The target is a PemK/MazF family toxin from a type II toxin-antitoxin system of Clostridium perfringens, and the sequence used may represent just one domain of it. The binding site is a mostly helical surface toward its C-terminal end, where isoleucines and phenylalanines lie among charged side chains.

Target sequence: METMIKNCQRGDVFYANLGEKPEGVQDCEQYGMRPVVIIQNNKGNRYSPTTIIAPITTKVNKNKIPTHVKLDGEYIGLQKESMAMLEQIRVLDKRKLKEKIGGISPKDRKKINVAAALSLNLLSIEEKNLEIIEEKVNEIERIDSHIRYAIKNGVDIENFFEGLIEEREAVMEDLEAFCKANGLNHNDFLKGCNKRKISKKSNKIGVC

The starting binder, a 76-residue miniprotein with three helices: SEEEEEERKAEKVLEELMEILKDFAEKHAGSNNKENYEKFANYLERLYEIQKEQGVDERVLKIFRALIDIIKSMIQ

Backbone model:
Amino acid sequence: METMIKNCQRGDVFYANLGEKPEGVQDCEQYGMRPVVIIQNNKGNRYSPTTIIAPITTKVNKNKIPTHVKLDGEYIGLQKESMAMLEQIRVLDKRKLKEKIGGISPKDRKKINVAAALSLNLLSIEEKNLEIIEEKVNEIERIDSHIRYAIKNGVDIENFFEGLIEEREAVMEDLEAFCKANGLNHNDFLKGCNKRKISKKSNKIGVC
Amino acid sequence: SEEEEEERKAEKVLEELMEILKDFAEKHAGSNNKENYEKFANYLERLYEIQKEQGVDERVLKIFRALIDIIKSMIQ
Repeated sequence: METMIKNCQRGDVFYANLGEKPEGVQDCEQYGMRPVVIIQNNKGNRYSPTTIIAPITTKVNKNKIPTHVKLDGEYIGLQKESMAMLEQIRVLDKRKLKEKIGGISPKDRKKINVAAALSLNLLSIEEKNLEIIEEKVNEIERIDSHIRYAIKNGVDIENFFEGLIEEREAVMEDLEAFCKANGLNHNDFLKGCNKRKISKKSNKIGVC
Repeated sequence: SEEEEEERKAEKVLEELMEILKDFAEKHAGSNNKENYEKFANYLERLYEIQKEQGVDERVLKIFRALIDIIKSMIQ
């Protein structure tokens, strides 16, 4: 009976043998033993002798290419600043996976999903911008929910006020700056009692 | 300096807002009376306008607005 190869799941980070660069070949592919993230769906990971990976590099790309995702080093088991390169996804025989060293954080999983979709033209830049905006809006809502709970229950307002409000303001400033840089108005995405959120003119945005 | 005095004024306004919020939350802890939240939101709106007229730092006004919006969301 042939030994089944390592069990892997989407989001796992492994060291993997990507092979040696052929002599005389000049290309931009990643070679050698390096960390990779598994991006194939788990049904494929369970039943196929191959998986799909994106290489991870410690060479921070100063070009800020939208298919590169900076990873939270604490979760992936690396001490250096690292990024996944979703433009270099490829199939890999599971026998080339070595040790598992960690996994991507829930936050970075969403970023990898977006970058992979962008790389494969399954998502436009406008759609990527909307995902970034949604992430920031959801963070603000999480903070607001915490503040509402504290107010309703009369818990230690002093201790959270400076920290949470400052964090909320920082996220709001980031959201405002991001929207402005992309020709958008951040107020169009915020929740609350704002009547502008559902104007008769914005009723046709989704044109279902 | 003038910048130090403006920062001191902004810090004082924020401290007063925190005390007002603390007093409200402690007084109404466990209450489901939405009318109290509505009255408080209206009170904060008036304070916000006063601070705006007095030329308080824009960051302070944003924090004020943020808290008013949060309180209003509790009225439903």

Every structure and outcome here comes from computation, and none from measurement.

At the outset, the binder's first and third helices cover target residues including Ile147, Ile151, Ile157, Phe161 and Ile165, while the loop after its first helix meets Lys152 and Asn153. Below, residues numbered up to 76 belong to the binder and higher numbers to the target. Each round modifies the current lead, initially the starting design, and is judged against it.

## Round 1

If the binder takes on Arg8Glu + Gly30Asp + Ser73Glu, its engagement with the target will likely be severely impaired. The model cannot place this variant reliably, and it is dropped.

Arg8 has no stable contact, but Gly30 forms a backbone hydrogen bond with the target's Lys152, and Ser73 hydrogen-bonds to Arg148. Acids beside these basic residues look attractive. However, the loop may need glycine's flexibility, and glutamate may be too long for serine's place.

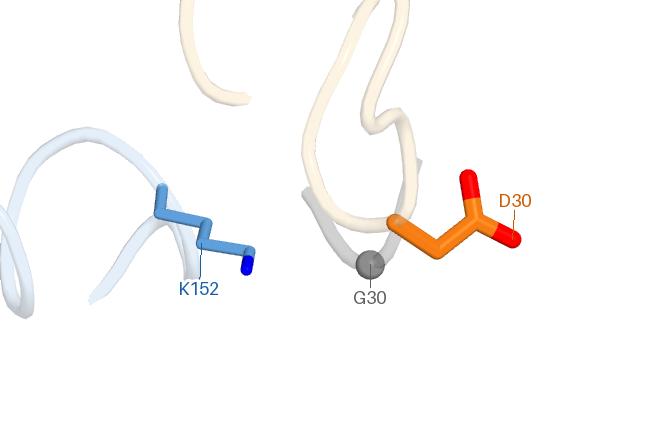
Gly30Asp beside target Lys152, with the old side chain in gray, the new one in orange and target residues in blue. Each close-up shows one of several predicted models, with close polar atoms joined by dashes; the text counts only contacts that most of the models share.

## Round 2

Our model suggests that Glu19Met + Leu21Pro + Lys22Pro + Phe24Arg greatly hinders recognition of the target. No dependable binding mode emerges, so the lead stands.

In the lead's first helix, Leu21 rests on the target's Ile151, Ile157 and Phe161, Phe24 on Ile151, and Lys22 pairs with Glu158. Consecutive prolines probably break this helix, since proline cannot donate a backbone hydrogen bond. That would swamp any benefit from removing Glu19's negative charge near Glu158.

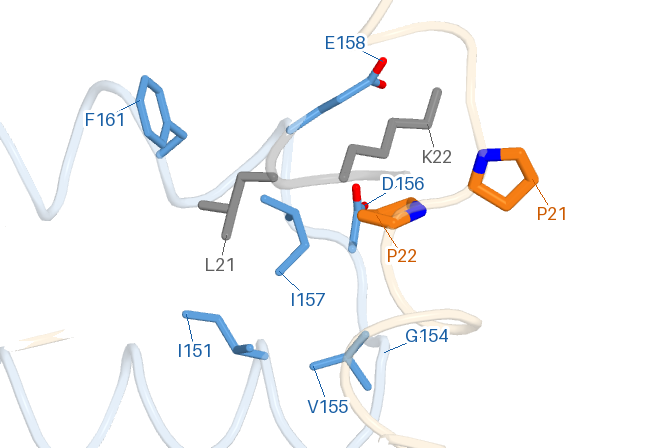
Leu21Pro and Lys22Pro, overlaid on the earlier pose, near target Ile151, Ile157, Glu158 and Phe161.

## Round 3

Binding was modelled for Tyr37Gln, which hurts it badly. The docking becomes uncertain and the change is discarded.

Tyr37, in the second helix, only grazes the target's Ile151 and Lys152, so contacts hardly explain the size of the loss. Its ring may instead support the binder's own fold beside the interface.

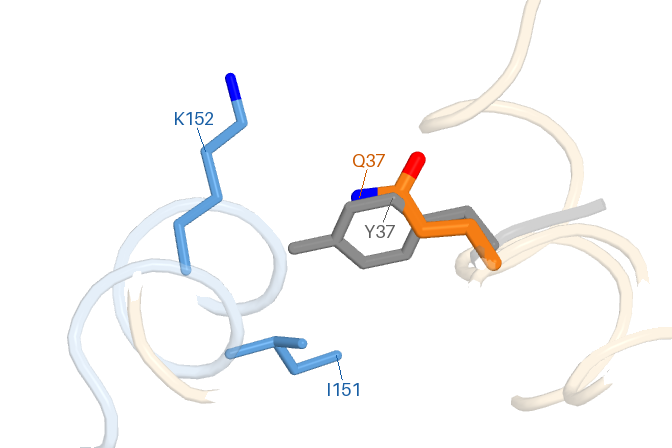
Tyr37Gln with target Ile151 and Lys152.

## Round 4

Variant Leu21Phe + Tyr37Leu + Met74Leu, assessed against the target, shows a large loss in predicted affinity. It has no trustworthy placement and is set aside.

All three new residues are hydrophobic, but their shapes differ from the originals. Phenylalanine adds bulk at Leu21's contact, leucine removes Tyr37's ring, and a branched chain replaces the flexible Met74, which lies across the target's Arg148, Ile151 and Lys152. Any of these could spoil the fit.

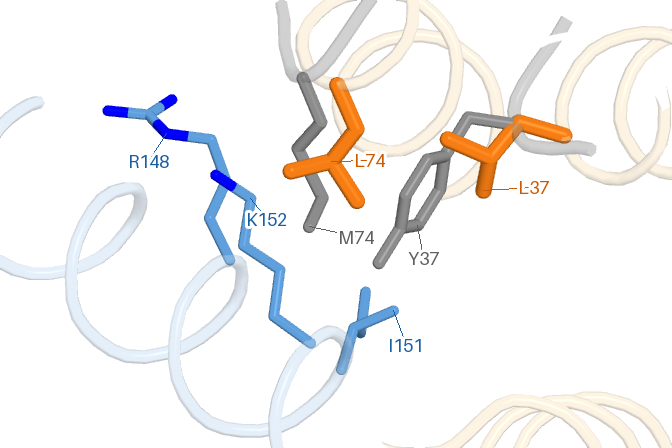
Met74Leu and Tyr37Leu around target Arg148, Ile151 and Lys152.

## Round 5

Leu17Phe + Ile71Ala + Ser73Asp + Met74Val is predicted to weaken binding sharply. The model settles on no clear complex, and the lead is kept.

Leu17 has no steady contact at this stage. In the third helix, Ile71 and Met74 both cover the target's Ile151, so shortening them probably leaves a gap. Aspartate also replaces the serine that bonds to Arg148.

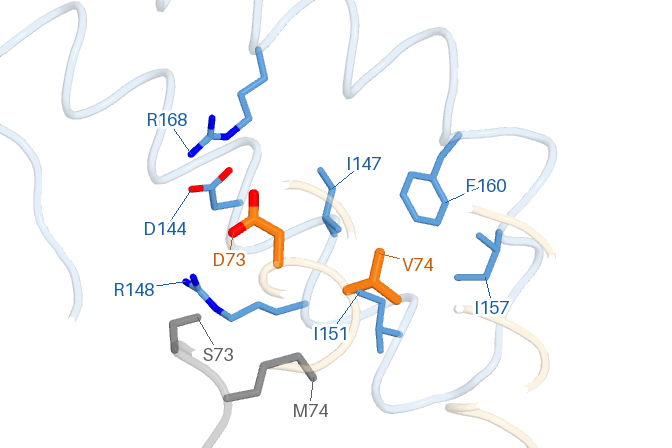
Met74Val and Ser73Asp, superimposed on the earlier pose, with target residues including Ile147, Arg148 and Ile151.

## Round 6

With Leu21His + Ala66Gly + Ile70Glu, engagement with the target will likely be much poorer. Its position on the target is unresolved, and it goes no further.

Histidine brings polarity into Leu21's nonpolar contact. Ile70 leans on the target's Asp144 and Ile147, where glutamate would face a like charge and a hydrophobic side chain. Ala66 only brushes Arg168, but glycine could loosen the third helix.

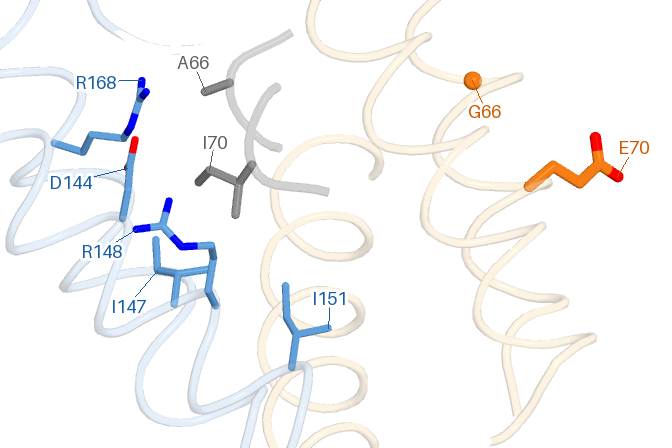
Ile70Glu and Ala66Gly, placed on the earlier pose, near target Asp144, Ile147 and Arg168.

## Round 7

The model suggests that Asn32Asp + Lys39Asp + Gln54Leu + Val56Ala enhances recognition of the target. This variant becomes the current lead.

Loop residue Asn32 had only a slight contact with the target's Lys152. Aspartate is almost the same shape, and its charge creates a salt bridge there. Leu17 also begins to pack on Phe161. The bridge is a plausible source of the gain, although the other three changes, which make no steady target contact, could help indirectly.

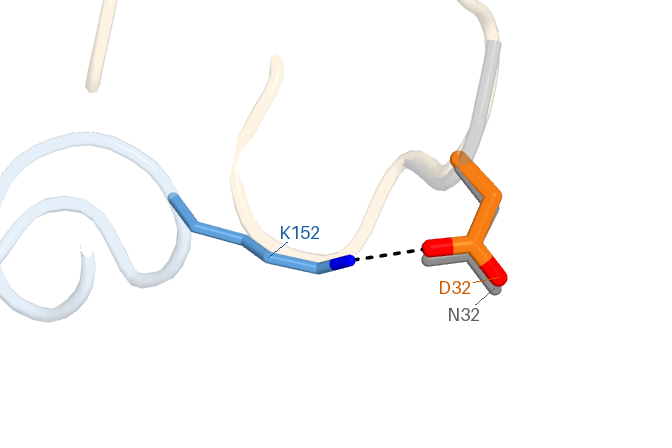
Asn32Asp next to target Lys152.

## Round 8

Binding was computed for Leu17His + Ala25Arg + Asp32Glu + Ser73Gln, which hurts it severely. No reliable arrangement is found, so the lead is unchanged.

Ala25 nestles against the target's Ile151 and Ile157, where a long, charged arginine probably has no room. Histidine makes Leu17's contact with Phe161 more polar, while the changes at 32 and 73 lengthen the partners of Lys152 and Arg148. Their separate costs are unknown.

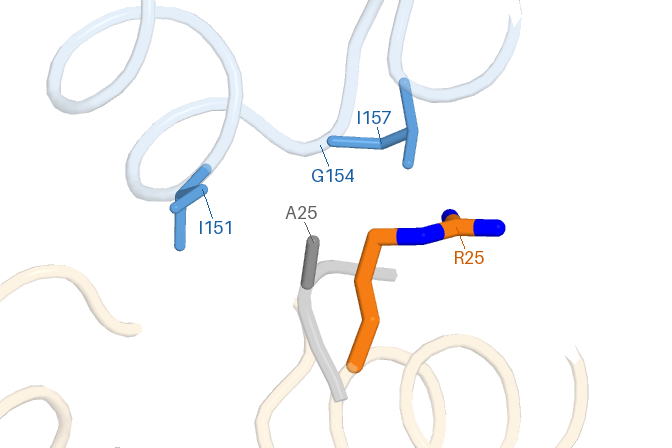
Ala25Arg, set onto the earlier pose, beside target Ile151, Gly154 and Ile157.

## Round 9

Variant Lys62Arg, modelled against the target, shows a gain in affinity. It takes over as the current lead.

Lys62, in the third helix, had just a glancing contact with the target's Glu169. Arginine forms a salt bridge with Glu173, and Leu67 regains its packing on Phe161. Both side chains are positive, so the advantage probably lies in arginine's longer reach and its broad guanidinium group, which offers several hydrogen bonds.

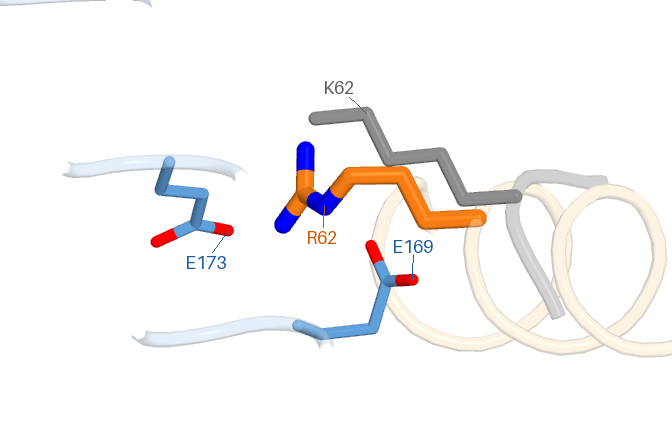
Lys62Arg with target Glu169 and Glu173.

## Round 10

Leu17Glu + Leu21Ala + Ala25Ser is expected to weaken binding greatly. The model cannot dock it convincingly, and it is rejected.

These positions run along one face of the first helix, covering the target's Ile151, Ile157 and Phe161. Making one charged, one smaller and one polar probably strips away much of the hydrophobic packing.

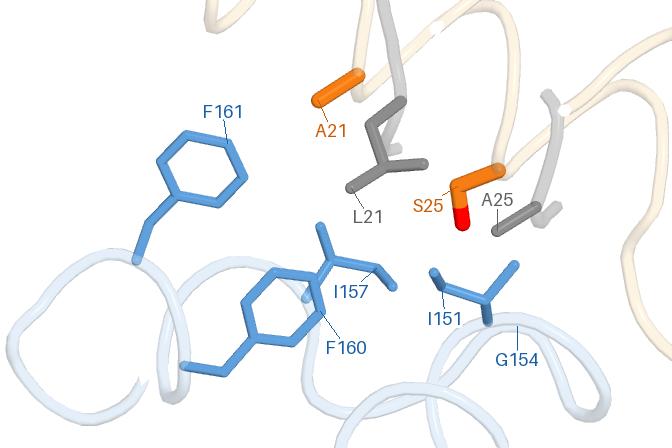
Ala25Ser and Leu21Ala, overlaid on the earlier pose, facing target Ile151, Ile157, Phe160 and Phe161.

## Round 11

If the binder adopts Leu21Phe + Ile63Phe + Ile71Lys, its engagement will likely be heavily impaired. The complex is again uncertain, and the lead stays.

Lysine puts a charge where Ile71 meets the target's Ile151. Aromatic rings may crowd both Leu21's contact and the spot where Ile63 skims Ile165. Leu21Phe has now appeared in two poor variants, though never alone.

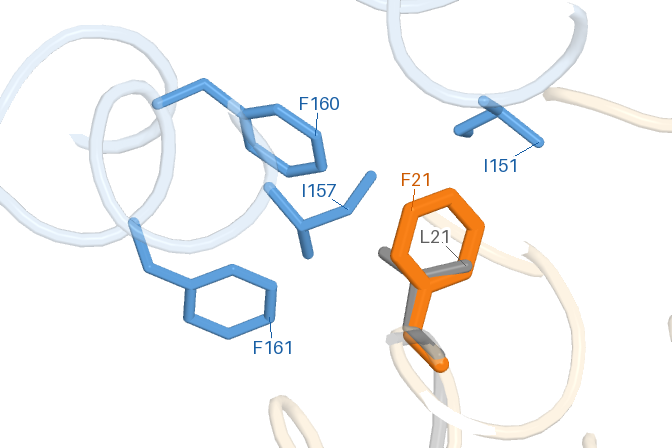
Leu21Phe, superimposed on the earlier pose, among target Ile151, Ile157, Phe160 and Phe161.

## Round 12

Our model suggests that Met18Tyr hinders recognition of the target. The lead keeps its methionine.

Met18 lies against the target's Glu158 and Phe161, whereas tyrosine reaches Glu162 and Ile165 instead. Ala25 picks up Phe161, but Leu17 loses it, and both Leu21 and Ala25 lose Ile157. The rigid ring seems to unsettle packing along the first helix, at a cost its new contacts do not repay.

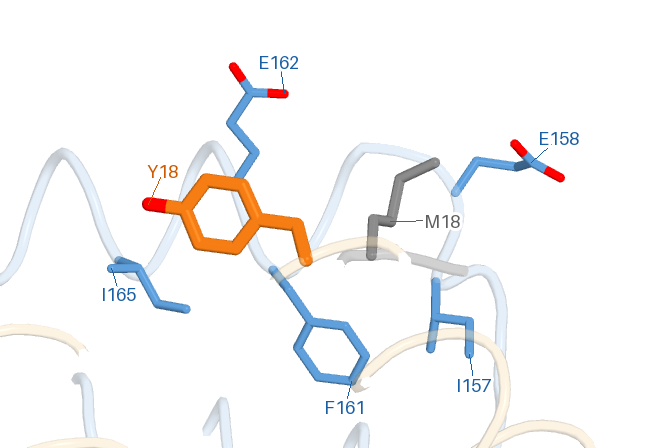
Met18Tyr near target Ile157, Glu158, Phe161, Glu162 and Ile165.

## Round 13

Binding was modelled for Val13Ile + Leu14Lys + Glu15Lys, which helps it. All three changes enter the current lead.

Leu14 sat at the fringe of the target's Phe161, and lysine in its place forms a salt bridge with Glu166. Positions 13 and 15 have no steady contact before or after, though Glu15Lys may make the helix more compatible with this acidic region. The bridge is the most direct explanation, but it is not tested separately.

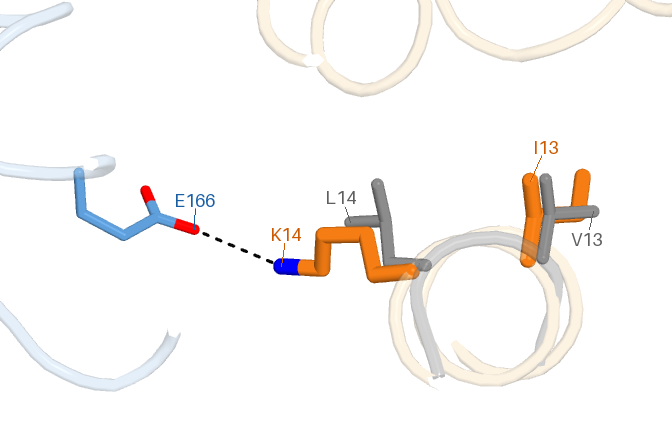
Leu14Lys and Val13Ile, shown with target Glu166.

## Round 14

Variant Lys22Arg + Phe24Glu + Ala66Ser + Met74Ile shows a steep loss in computed affinity. It is not carried forward.

Arg22 keeps the bridge to the target's Glu158, Ile74 keeps methionine's partners, and Ser66 adds hydrogen bonds to Arg168 and Glu169. However, Glu24 gives up phenylalanine's light contact with Ile151, Leu21 loses Ile157 and Phe160, and Asp32 loses its bridge to Lys152. The new hydrogen bonds apparently cannot compensate for these wider disturbances.

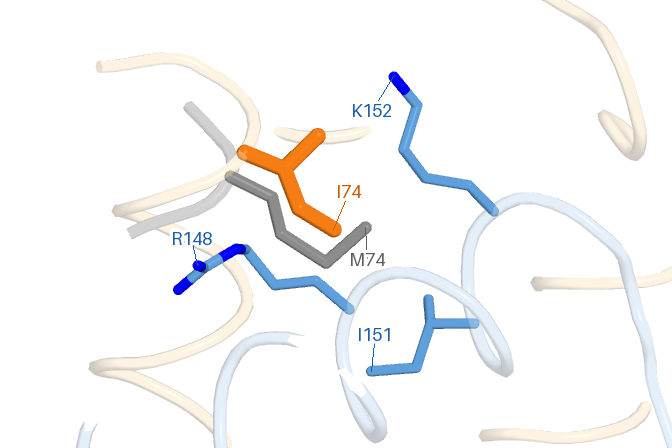
Met74Ile against target Arg148, Ile151 and Lys152.

## Round 15

Leu17Lys + Lys22Arg + Met74Trp is predicted to weaken binding substantially. The lead is retained.

The binder shifts on the target. Trp74 hydrogen-bonds to Asp144 and spreads over Ile147, Arg148, Ile151 and Ile198. Phe40 reaches Ile151, while Arg59 and Arg62 pair with Glu162 and Glu166. Meanwhile, positions 17 and 22 lose their steady contacts, Met18 leaves Glu158 and Phe161, and Lys14 leaves Glu166. The new contacts seem a poor exchange for the first helix's grip.

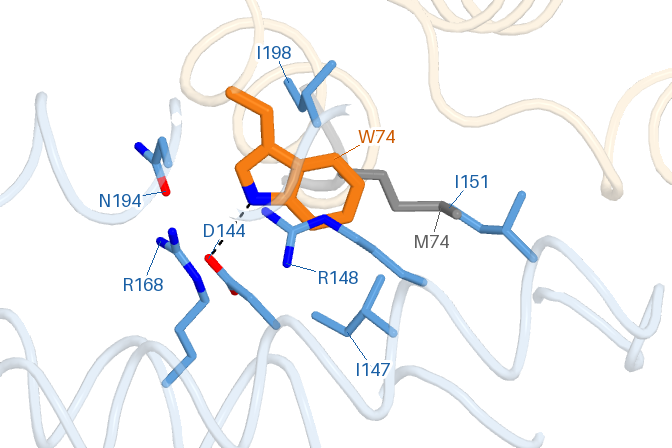
Met74Trp, with the old binder laid onto the new pose, near target Asp144, Ile147, Arg148, Ile151 and Ile198.

## Round 16

If the binder takes on Arg62Tyr, its engagement will likely be greatly impaired. Arginine stays in the lead.

By now, Arg62 bridges to the target's Glu169, Glu173 and Glu176. Tyrosine trades these for a hydrogen bond to Arg168 and packing on Met172. Arg59 picks up Glu169, but Ala66 loses its contact there and Lys14 separates from Glu166. Together with round 9, this suggests that the acidic cluster favors a positive charge with arginine's geometry.

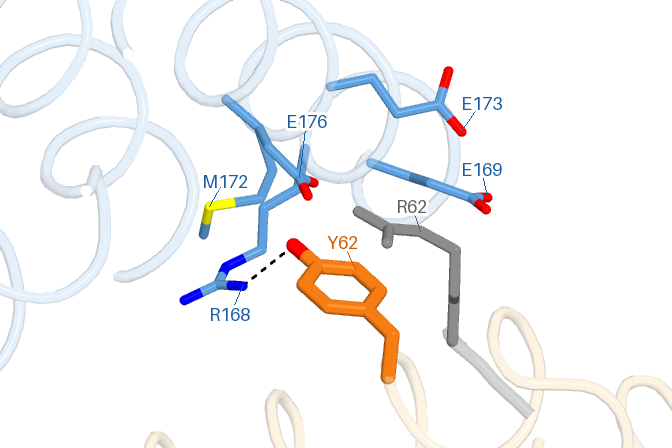
Arg62Tyr with target Arg168, Glu169, Met172, Glu173 and Glu176.

## Round 17

The model suggests that Glu6Lys + Met18Tyr + Glu26Lys hinders recognition of the target. The lead remains in place.

Position 6 makes no steady contact either way. Lys26 forms a salt bridge with the target's Glu158, where glutamate had merely grazed Gly154. Tyr18 again moves to Glu162 and Ile165, now also hydrogen-bonding to Glu166. Leu17 loses Phe161, and Leu21 loses Ile157 and Phe160. The resemblance to round 12 points to tyrosine as the likely cause.

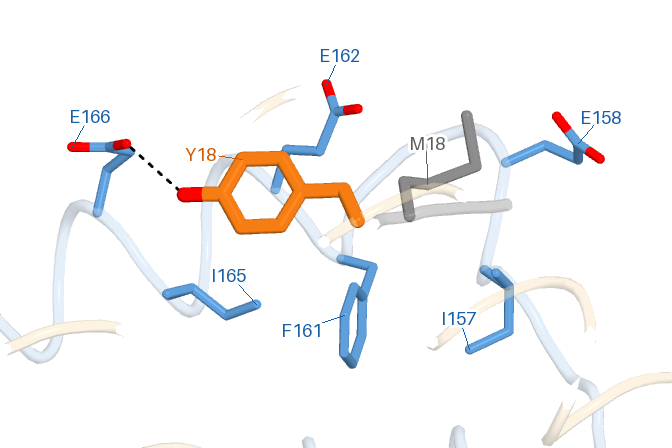
Met18Tyr among target Ile157, Glu158, Phe161, Glu162, Ile165 and Glu166.

## The resulting design

The best design is the lead from round 13, carrying Val13Ile + Leu14Lys + Glu15Lys + Asn32Asp + Lys39Asp + Gln54Leu + Val56Ala + Lys62Arg. It is predicted to bind far better than the start, with a confidently modelled interface.

Its sequence: SEEEEEERKAEKIKKELMEILKDFAEKHAGSDNKENYEDFANYLERLYEIQKELGADERVLRIFRALIDIIKSMIQ

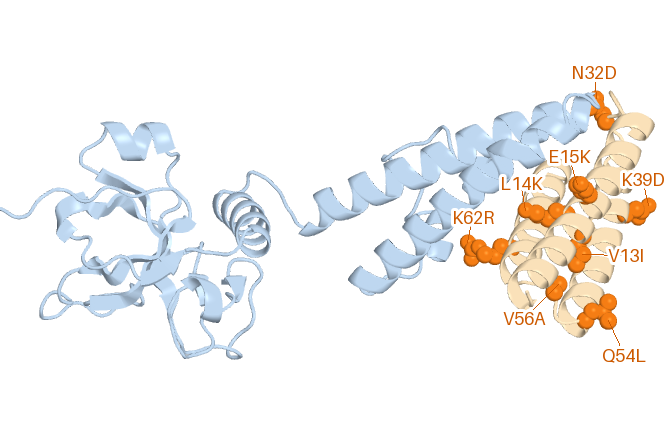
The whole final complex, with the target in pale blue, the binder in pale orange and side chains that differ from the start as orange spheres.

## What this target wants

The predictions favor a closely fitted hydrophobic center. Binder residues Leu17, Met18, Leu21 and Ala25 in the first helix, with Leu67, Ile70, Ile71 and Met74 in the third, cover the target's Ile147, Ile151, Ile157, Phe160, Phe161 and Ile165. The modelled fit suits aliphatic side chains, small at 25 and flexible at 18 and 74. Tyr37 also appears to matter despite its slight contact.

Around that center, the predictions favor complementary charges: Lys14 for the target's Glu166, Lys22 for Glu158, Asp32 for Lys152, and Arg62 for Glu169, Glu173 and Glu176. Gly30 and Ser73 supply hydrogen bonds to Lys152 and Arg148.

They disfavor tyrosine at 18 or 62 and glutamine at 37, each tested alone. Combined changes also argue, less specifically, against helix prolines and against adding charge, bulk or gaps to the hydrophobic center. Each predicted gain adds a salt bridge at the rim while leaving the central side chains as they are.